The target is the pyrroloquinoline quinone biosynthesis peptide chaperone PqqD from Tistrella.

Target sequence: MNGGELPDPSARPRLARGVRLRQDPVRNRIILLAPESVIEANPSALAVLKACTGEVTIAAMAADLAARFGADRALVEADIRRLIADLVRRRLVVLA

Starting nanobody, numbered sequentially along the chain: EVQLLESGGGLVQPGGSLRLSCAASGRTSSIRVMGWFRQAPGKGREFVATIRWSDGSTYYGDSVKGRFTISRDNSKNTAYLQMNSLRAEDTAVYYCAAIQGYVVAPGGPEFYDYWGQGTQVTVSS

A model of the two together, with the target as the first chain:
Amino acid sequence: MNGGELPDPSARPRLARGVRLRQDPVRNRIILLAPESVIEANPSALAVLKACTGEVTIAAMAADLAARFGADRALVEADIRRLIADLVRRRLVVLA
Amino acid sequence: EVQLLESGGGLVQPGGSLRLSCAASGRTSSIRVMGWFRQAPGKGREFVATIRWSDGSTYYGDSVKGRFTISRDNSKNTAYLQMNSLRAEDTAVYYCAAIQGYVVAPGGPEFYDYWGQGTQVTVSS
């Protein structure tokens, strides 16, 4: 993935090795990841991170989240692409 | 903690312009999105505009598209809302808001972690 470019919607993101998700079910906000990184995310971003298994395309994530949150699919897809690009840059996500 | 301080509200005639500012202070490095909401008496908070801090991309509510412009100055941790062609229905308390951490689909007020105290905008009719 290019540092300045967004991943294609057909990409299948996967959490990088050693990255673990932890969430506070009451707050639904905290993700504890790699040894030196703590990232906060809202419920919709957490749903994306949980789907980062290497088996789900960005396009499919966007369709699911848009339906679940009643949001515009194209805007959700753009937001997911931006999120994944940042995580790849941080080495927390890889594209298969 | 992040604190948000709005300024620039006031009384303006229909068709006029006003520029709101929202200065962020405190632990600002984690801010990912800043935006504006407004609340008229007896109504819920209405989404006005949002800007992503990383790439400057913007989103606007349908009622303000083409009239309002959100912008940022990262060196001052400040977001601005330029409001042109003001109408009586724009009268409201305008709230600055910010999201800490990652977000997808940032339209609703429930996604915002920090809020300013609000600044009154009154468009006289």

All structures here are computed rather than measured, and each outcome comes from comparing predicted interfaces.

## Mutant 1: positions 102 and 111

Changing Tyr102 to Ser and Phe111 to Tyr, both in the nanobody's CDR3 loop, is expected to give a weaker binder. Neither this mutant nor the starting design can be placed reliably on the target, so contacts cannot explain the difference. The starting design remains the current lead.

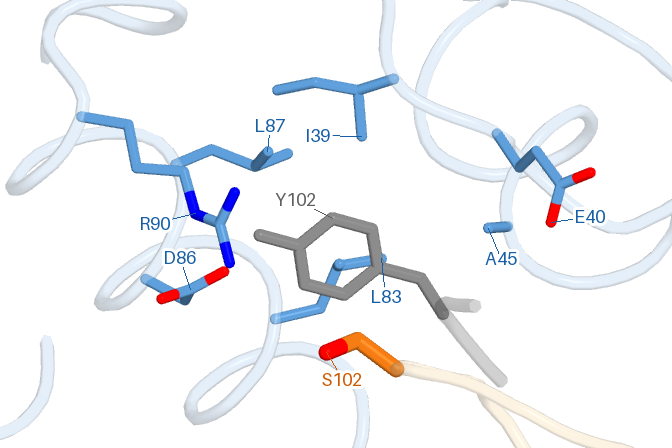
Tyr102 to Ser near target Ile39, Leu83, Asp86 and Arg90, with the old side chain gray, the new one orange and target residues blue. These views use one predicted model apiece and draw its polar contacts as dashes; the discussion ignores those that don't recur across predictions.

## Mutant 2: positions 29 and 101

With Ser29 to Phe in CDR1 and Gly101 to Ala in CDR3, predicted binding is about unchanged. The added ring and methyl group leave the nanobody's position just as uncertain, and neither is kept.

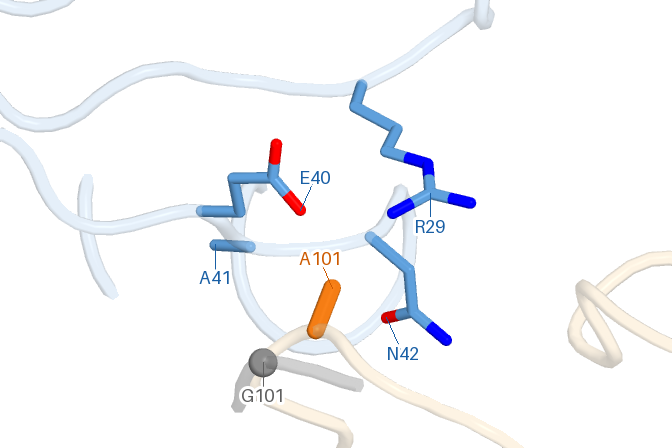
Gly101 to Ala, shown with target Arg29, Glu40, Ala41 and Asn42.

## Mutant 3: positions 59 and 104

Tyr59 to Gln in CDR2 and Val104 to Arg in CDR3 make for a weaker predicted binder. An aromatic ring and a compact hydrophobic group give way to flexible polar chains, but without a dependable model of the complex the cause stays open. Both are dropped.

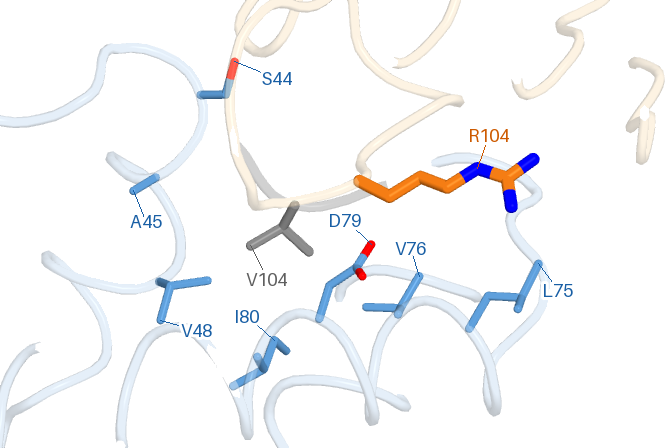
Val104 to Arg, shown with target Ser44, Val48, Asp79 and Ile80.

## Mutant 4: positions 32 and 52

This mutant combines Arg32 to Ser in CDR1 with Arg52 to Gly in CDR2, and is expected to bind more weakly. Both substitutions remove positive charge, though the binding mode is still too uncertain to identify a lost partner. The arginines stay.

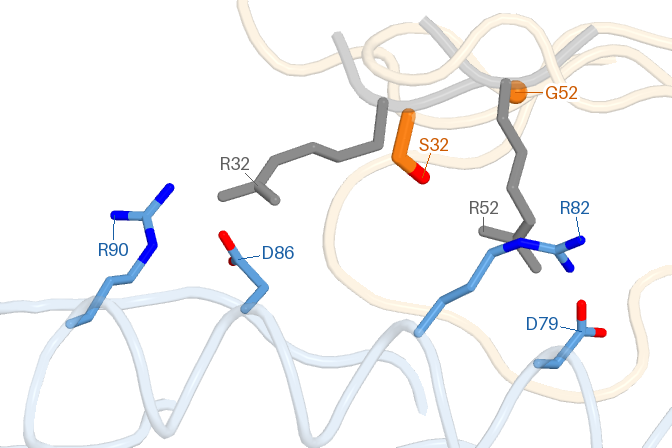
Arg52 to Gly and Arg32 to Ser, shown with target Asp79, Arg82, Asp86 and Arg90.

## Mutant 5: positions 103 and 107

Val103 to Thr and Gly107 to Asn, both in CDR3, are expected to produce a stronger binder. A defined complex now emerges. The nanobody's Thr103 hydrogen-bonds to target Asn42 and Ser44, where a loop runs into a helix, and its Asn107 rests against target Leu75 on another helix.

Threonine has roughly valine's shape but carries a hydroxyl, which plausibly suits this polar spot. Because the substitutions arrive together, neither can take sole credit. This mutant becomes the current lead.

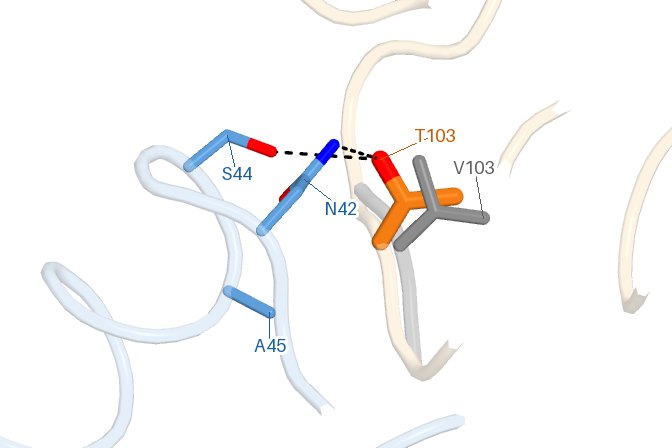
Val103 to Thr, shown with target Asn42, Ser44 and Ala45.

## Mutant 6: positions 59 and 102

Tyr59 to Phe together with Tyr102 to Phe is expected to be a far weaker binder. In the current lead, Tyr59 lies against target Leu75. The nanobody's Tyr102 nestles among target Ile39, Ala41, Leu83, Asp86 and Leu87, hydrogen-bonds to Asp86 and Arg90, and pairs its backbone with that of Glu40 and Asn42.

With both hydroxyls gone, the mutant has no reliable placement. Losing the polar bonds of Tyr102 is a plausible contributor, and the lead stands.

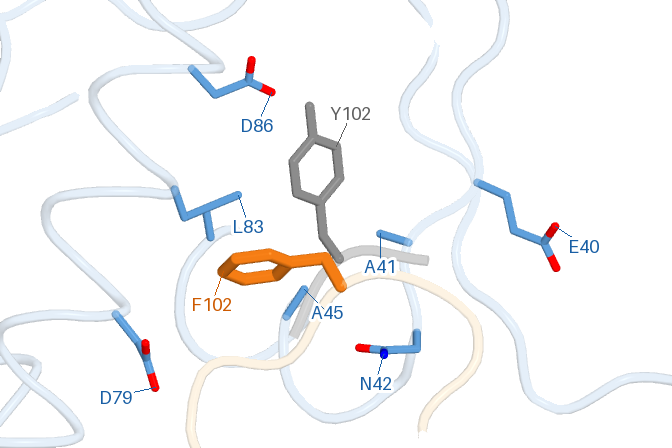
Tyr102 to Phe, shown with target Glu40, Ala41, Asn42, Leu83 and Asp86.

## Mutant 7: positions 102 and 107

Pairing Tyr102 to Phe with Asn107 to Leu also gives a weaker predicted binder. The nanobody's Phe102 keeps the ring contacts and backbone pairing but loses the hydrogen bonds to target Asp86 and Arg90. Its Leu107 touches target Leu75 as asparagine did, while its Val104 trades target Val48 for Leu65.

The missing hydroxyl is the clearest change, suggesting that this site wants a ring with a polar tip. Neither substitution is kept.

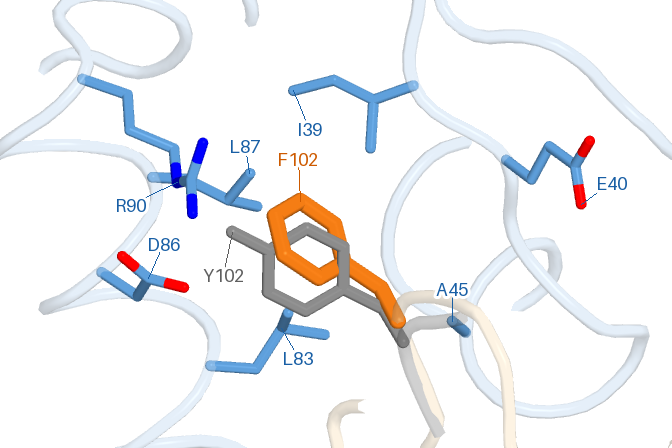
Tyr102 to Phe, shown with target Ile39, Leu83, Asp86, Leu87 and Arg90.

## Mutant 8: positions 101 and 102

Weaker binding is predicted for Gly101 to His with Tyr102 to Leu. The nanobody docks differently. Its position 101, which only grazed target Glu40, now meets Ala45 and Leu83, while its Leu102 sits against target Ser44 and Val48. The tyrosine's hydrogen bonds and backbone pairing vanish, as might happen if its ring had been holding the loop in register. The mutant is set aside.

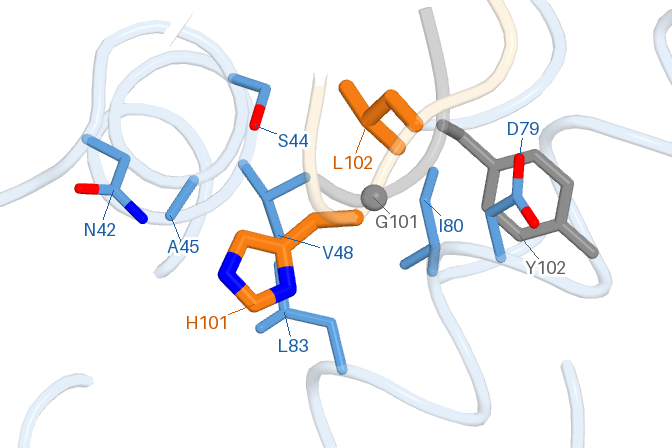
Tyr102 to Leu and Gly101 to His, with the old binder laid onto the new pose, near target Ser44, Ala45, Val48 and Leu83.

## Mutant 9: positions 57 and 101

Ser57 to Tyr in CDR2 and Gly101 to Tyr in CDR3 are expected to weaken binding. The original residues only skim target Arg82 and Glu40, respectively, and the mutant lacks a trustworthy docking position. Rigid rings may be hard to fit at these margins, but the contacts do not establish that. The lead is unchanged.

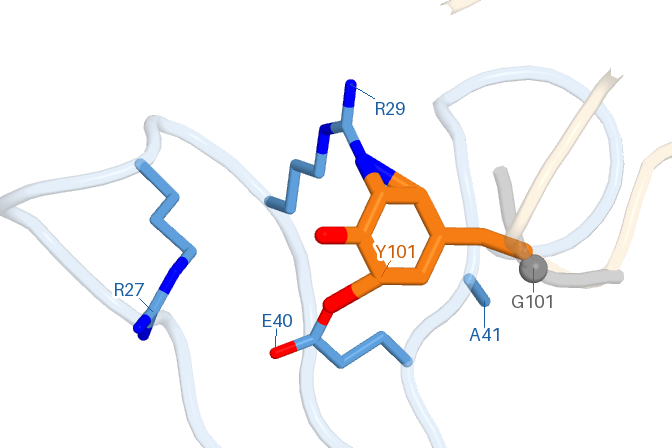
Gly101 to Tyr, shown with target Arg27, Arg29, Glu40 and Ala41.

## Mutant 10: positions 59 and 99

A mutant carrying Tyr59 to Phe and, in CDR3, Ile99 to Thr is expected to be a weaker binder. The nanobody's Phe59 still leans on target Leu75, while position 99 loses its faint contact with target Asn42. Elsewhere, the salt bridge from nanobody Asp55 to target Arg82 disappears. That indirect loss may explain the decline, though either substitution could cause it. Both are discarded.

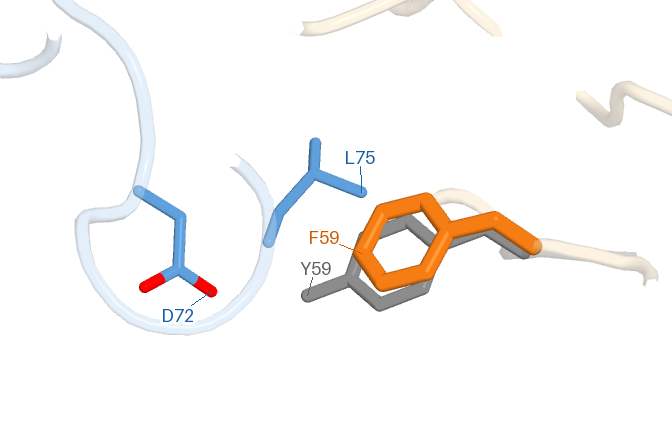
Tyr59 to Phe, shown with target Asp72 and Leu75.

## Mutant 11: positions 106 and 107

Pro106 to Leu and Asn107 to Trp, neighbors in CDR3, leave expected binding about level. Position 106 still just brushes target Asp79, while Trp107 reaches target Ala71 and Val76 instead of Leu75.

Nanobody Tyr59 gains a hydrogen bond to target Asp79, and the backbone of nanobody Ala105 switches from target Asp79 to Ser44. The nanobody's Val104 exchanges target Val48 and Asp79 for Leu65. Gains and losses appear to cancel, and the lead is retained.

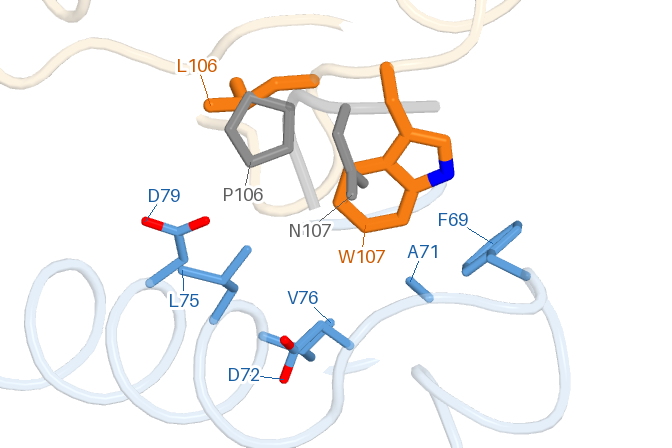
Asn107 to Trp and Pro106 to Leu, shown with target Ala71, Leu75, Val76 and Asp79.

## Mutant 12: positions 59 and 112

Combining Tyr59 to Phe with Tyr112 to Arg in CDR3 yields a much weaker predicted binder, whose position on the target is unresolved. In the lead, Tyr59 contacts target Leu75 and Tyr112 has no consistent target partner, so direct contacts explain little. Tyr112 might support the loop's shape. Neither change goes forward.

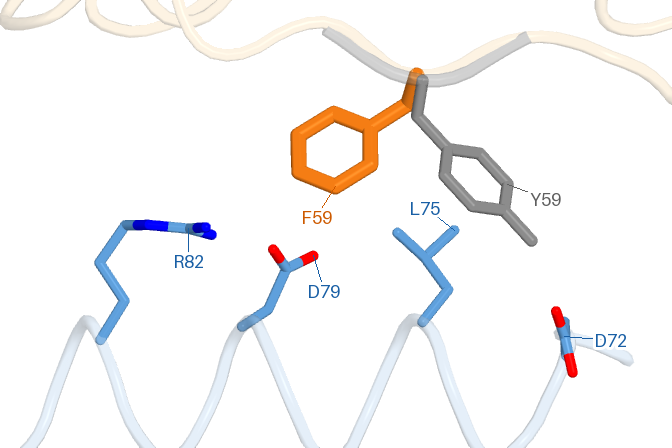
Tyr59 to Phe, with the variant laid onto the earlier design's pose, near target Asp72, Leu75, Asp79 and Arg82.

## Mutant 13: positions 100 and 105

Gln100 to Lys and Ala105 to Lys, both in CDR3, are expected to make a weaker binder. The lead's Gln100 lightly touches target Glu40, and its Ala105 backbone hydrogen-bonds to target Asp79. Lysines might seem suited to these acidic neighbors, yet no well-defined complex forms. A long chain at 105 may disturb the backbone's close approach. Both are rejected.

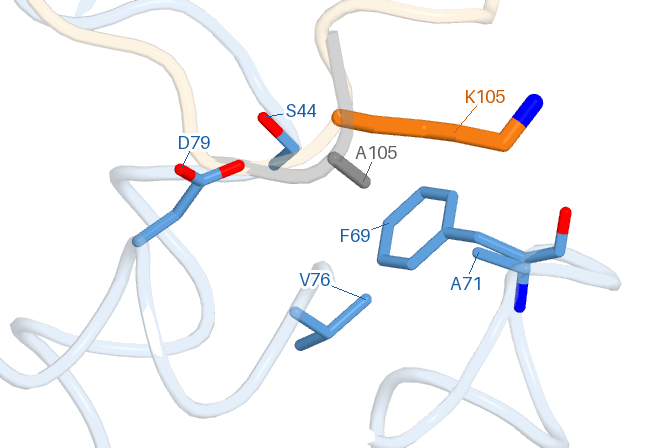
Ala105 to Lys, shown with target Ser44, Phe69, Val76 and Asp79.

## Mutant 14: positions 99 and 111

With Ile99 to Gln and Phe111 to Trp, the expectation is a weaker binder. The lead's Ile99 makes only glancing contact with target Asn42. Its Phe111 bonds to that residue through the backbone and lies against target Ser44 and Phe69. The mutant cannot be docked with confidence, perhaps because tryptophan is too large here, and the lead stays.

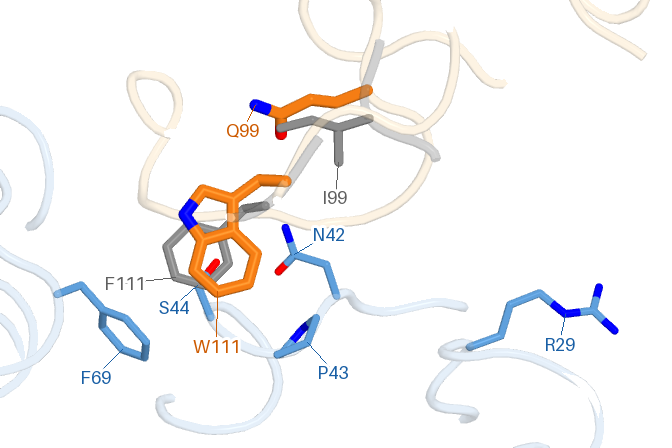
Phe111 to Trp and Ile99 to Gln, shown with target Asn42, Pro43, Ser44 and Phe69.

## Mutant 15: positions 108 and 111

Gly108 to Leu and Phe111 to Leu, both in CDR3, are expected to give a stronger binder. The nanobody's Leu111 keeps the backbone bond to target Asn42 and the contact with Ser44, but gives up Phe69. Its Leu108 now covers that target ring, where glycine had no lasting contact. The leucines seem to share the work of one phenylalanine.

Nanobody Tyr59 also gains contact and a hydrogen bond with target Asp79, and the backbone of nanobody Gln100 bonds to target Arg29, although nanobody Val104 leaves target Val48. This mutant becomes the current lead.

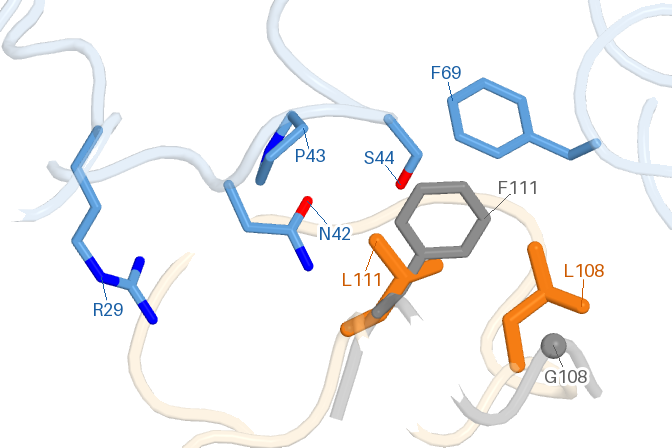
Phe111 to Leu and Gly108 to Leu, shown with target Asn42, Pro43, Ser44 and Phe69.

## Mutant 16: positions 103 and 105

Thr103 to Arg with Ala105 to Met is expected to be a far weaker binder. The lead's Thr103 hydrogen-bonds to target Asn42 and Ser44, and its Ala105 backbone to target Asp79. With long side chains at both sites, the model finds no convincing arrangement. This stretch of CDR3 probably needs small residues to lie close to the target, and it keeps them.

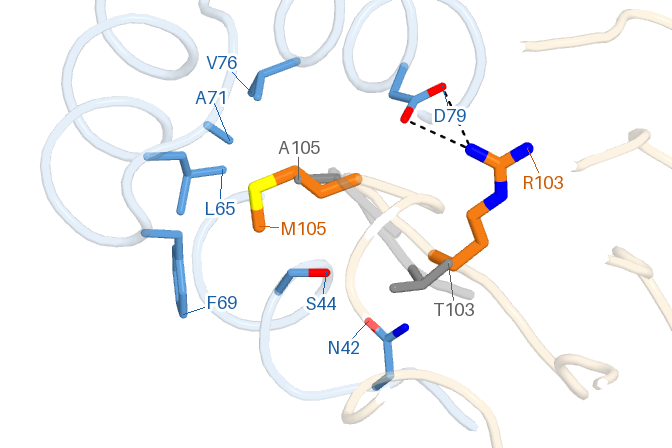
Ala105 to Met and Thr103 to Arg, shown with target Asn42, Ser44, Phe69 and Asp79.

## Mutant 17: positions 59 and 101

Tyr59 to Asn and Gly101 to Lys make a stronger predicted binder. The nanobody's Asn59 still touches target Leu75 but gives up the tyrosine's hydrogen bonds to Asp79 and Arg82. Its Lys101 lies along target Glu40, Ala41 and Asn42, where glycine hardly reached Glu40. Nanobody Gln100 and Asp113 lose their backbone bond and salt bridge, respectively, to target Arg29.

The flexible lysine may follow this edge better than a ring can, with a charge that suits target Glu40, though no salt bridge appears and its effect is not isolated. Both substitutions are kept.

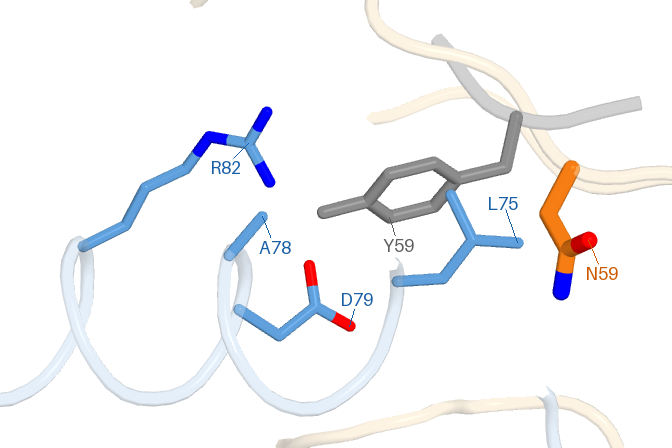
Tyr59 to Asn, shown with target Leu75, Ala78, Asp79 and Arg82.

## What this target wants

Mutant 17 is the best design overall and is expected to bind far more strongly than the starting nanobody, with moderate confidence in its modelled interface. It carries Tyr59 to Asn, Gly101 to Lys, Val103 to Thr, Gly107 to Asn, Gly108 to Leu and Phe111 to Leu.

Final sequence: EVQLLESGGGLVQPGGSLRLSCAASGRTSSIRVMGWFRQAPGKGREFVATIRWSDGSTNYGDSVKGRFTISRDNSKNTAYLQMNSLRAEDTAVYYCAAIQKYTVAPNLPELYDYWGQGTQVTVSS

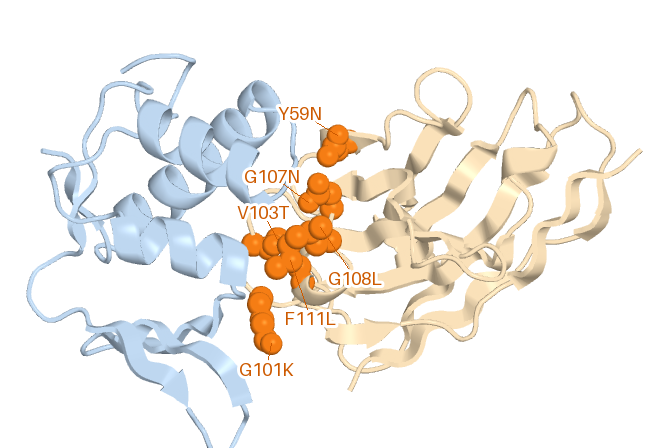
The final complex, with the target pale blue, the binder pale orange and side chains that differ from the start as orange spheres.

The predictions favor an interface carried by CDR3. At nanobody position 102 they favor tyrosine, with its ring between the target's strand and helix and its hydroxyl reaching target Asp86 and Arg90. Beside it, they favor a flexible lysine at 101 and a small hydrogen-bonding threonine at 103. The nanobody's compact Val104 fits against target Ser44, Asp79, Ile80 and Leu83, and its small Ala105 offers a backbone bond to Asp79. Leucines at 108 and 111 cover target Phe69 and the stretch from Asn42 to Ser44, respectively.

CDR2 adds salt bridges from nanobody Arg52 to target Asp79 and from nanobody Asp55 to target Arg82, while position 59 can touch target Leu75 without a ring. Like charges remain close, nanobody Arg32 to target Arg90 and nanobody Arg52 to target Arg82, but the mutant lacking both nanobody arginines is predicted to be weaker.

The predictions disfavor replacing Tyr102, lengthening the side chains at 103 to 105, and placing rings at 101 or larger rings at 111. Since substitutions were always tried in pairs, these preferences for single positions remain inferences.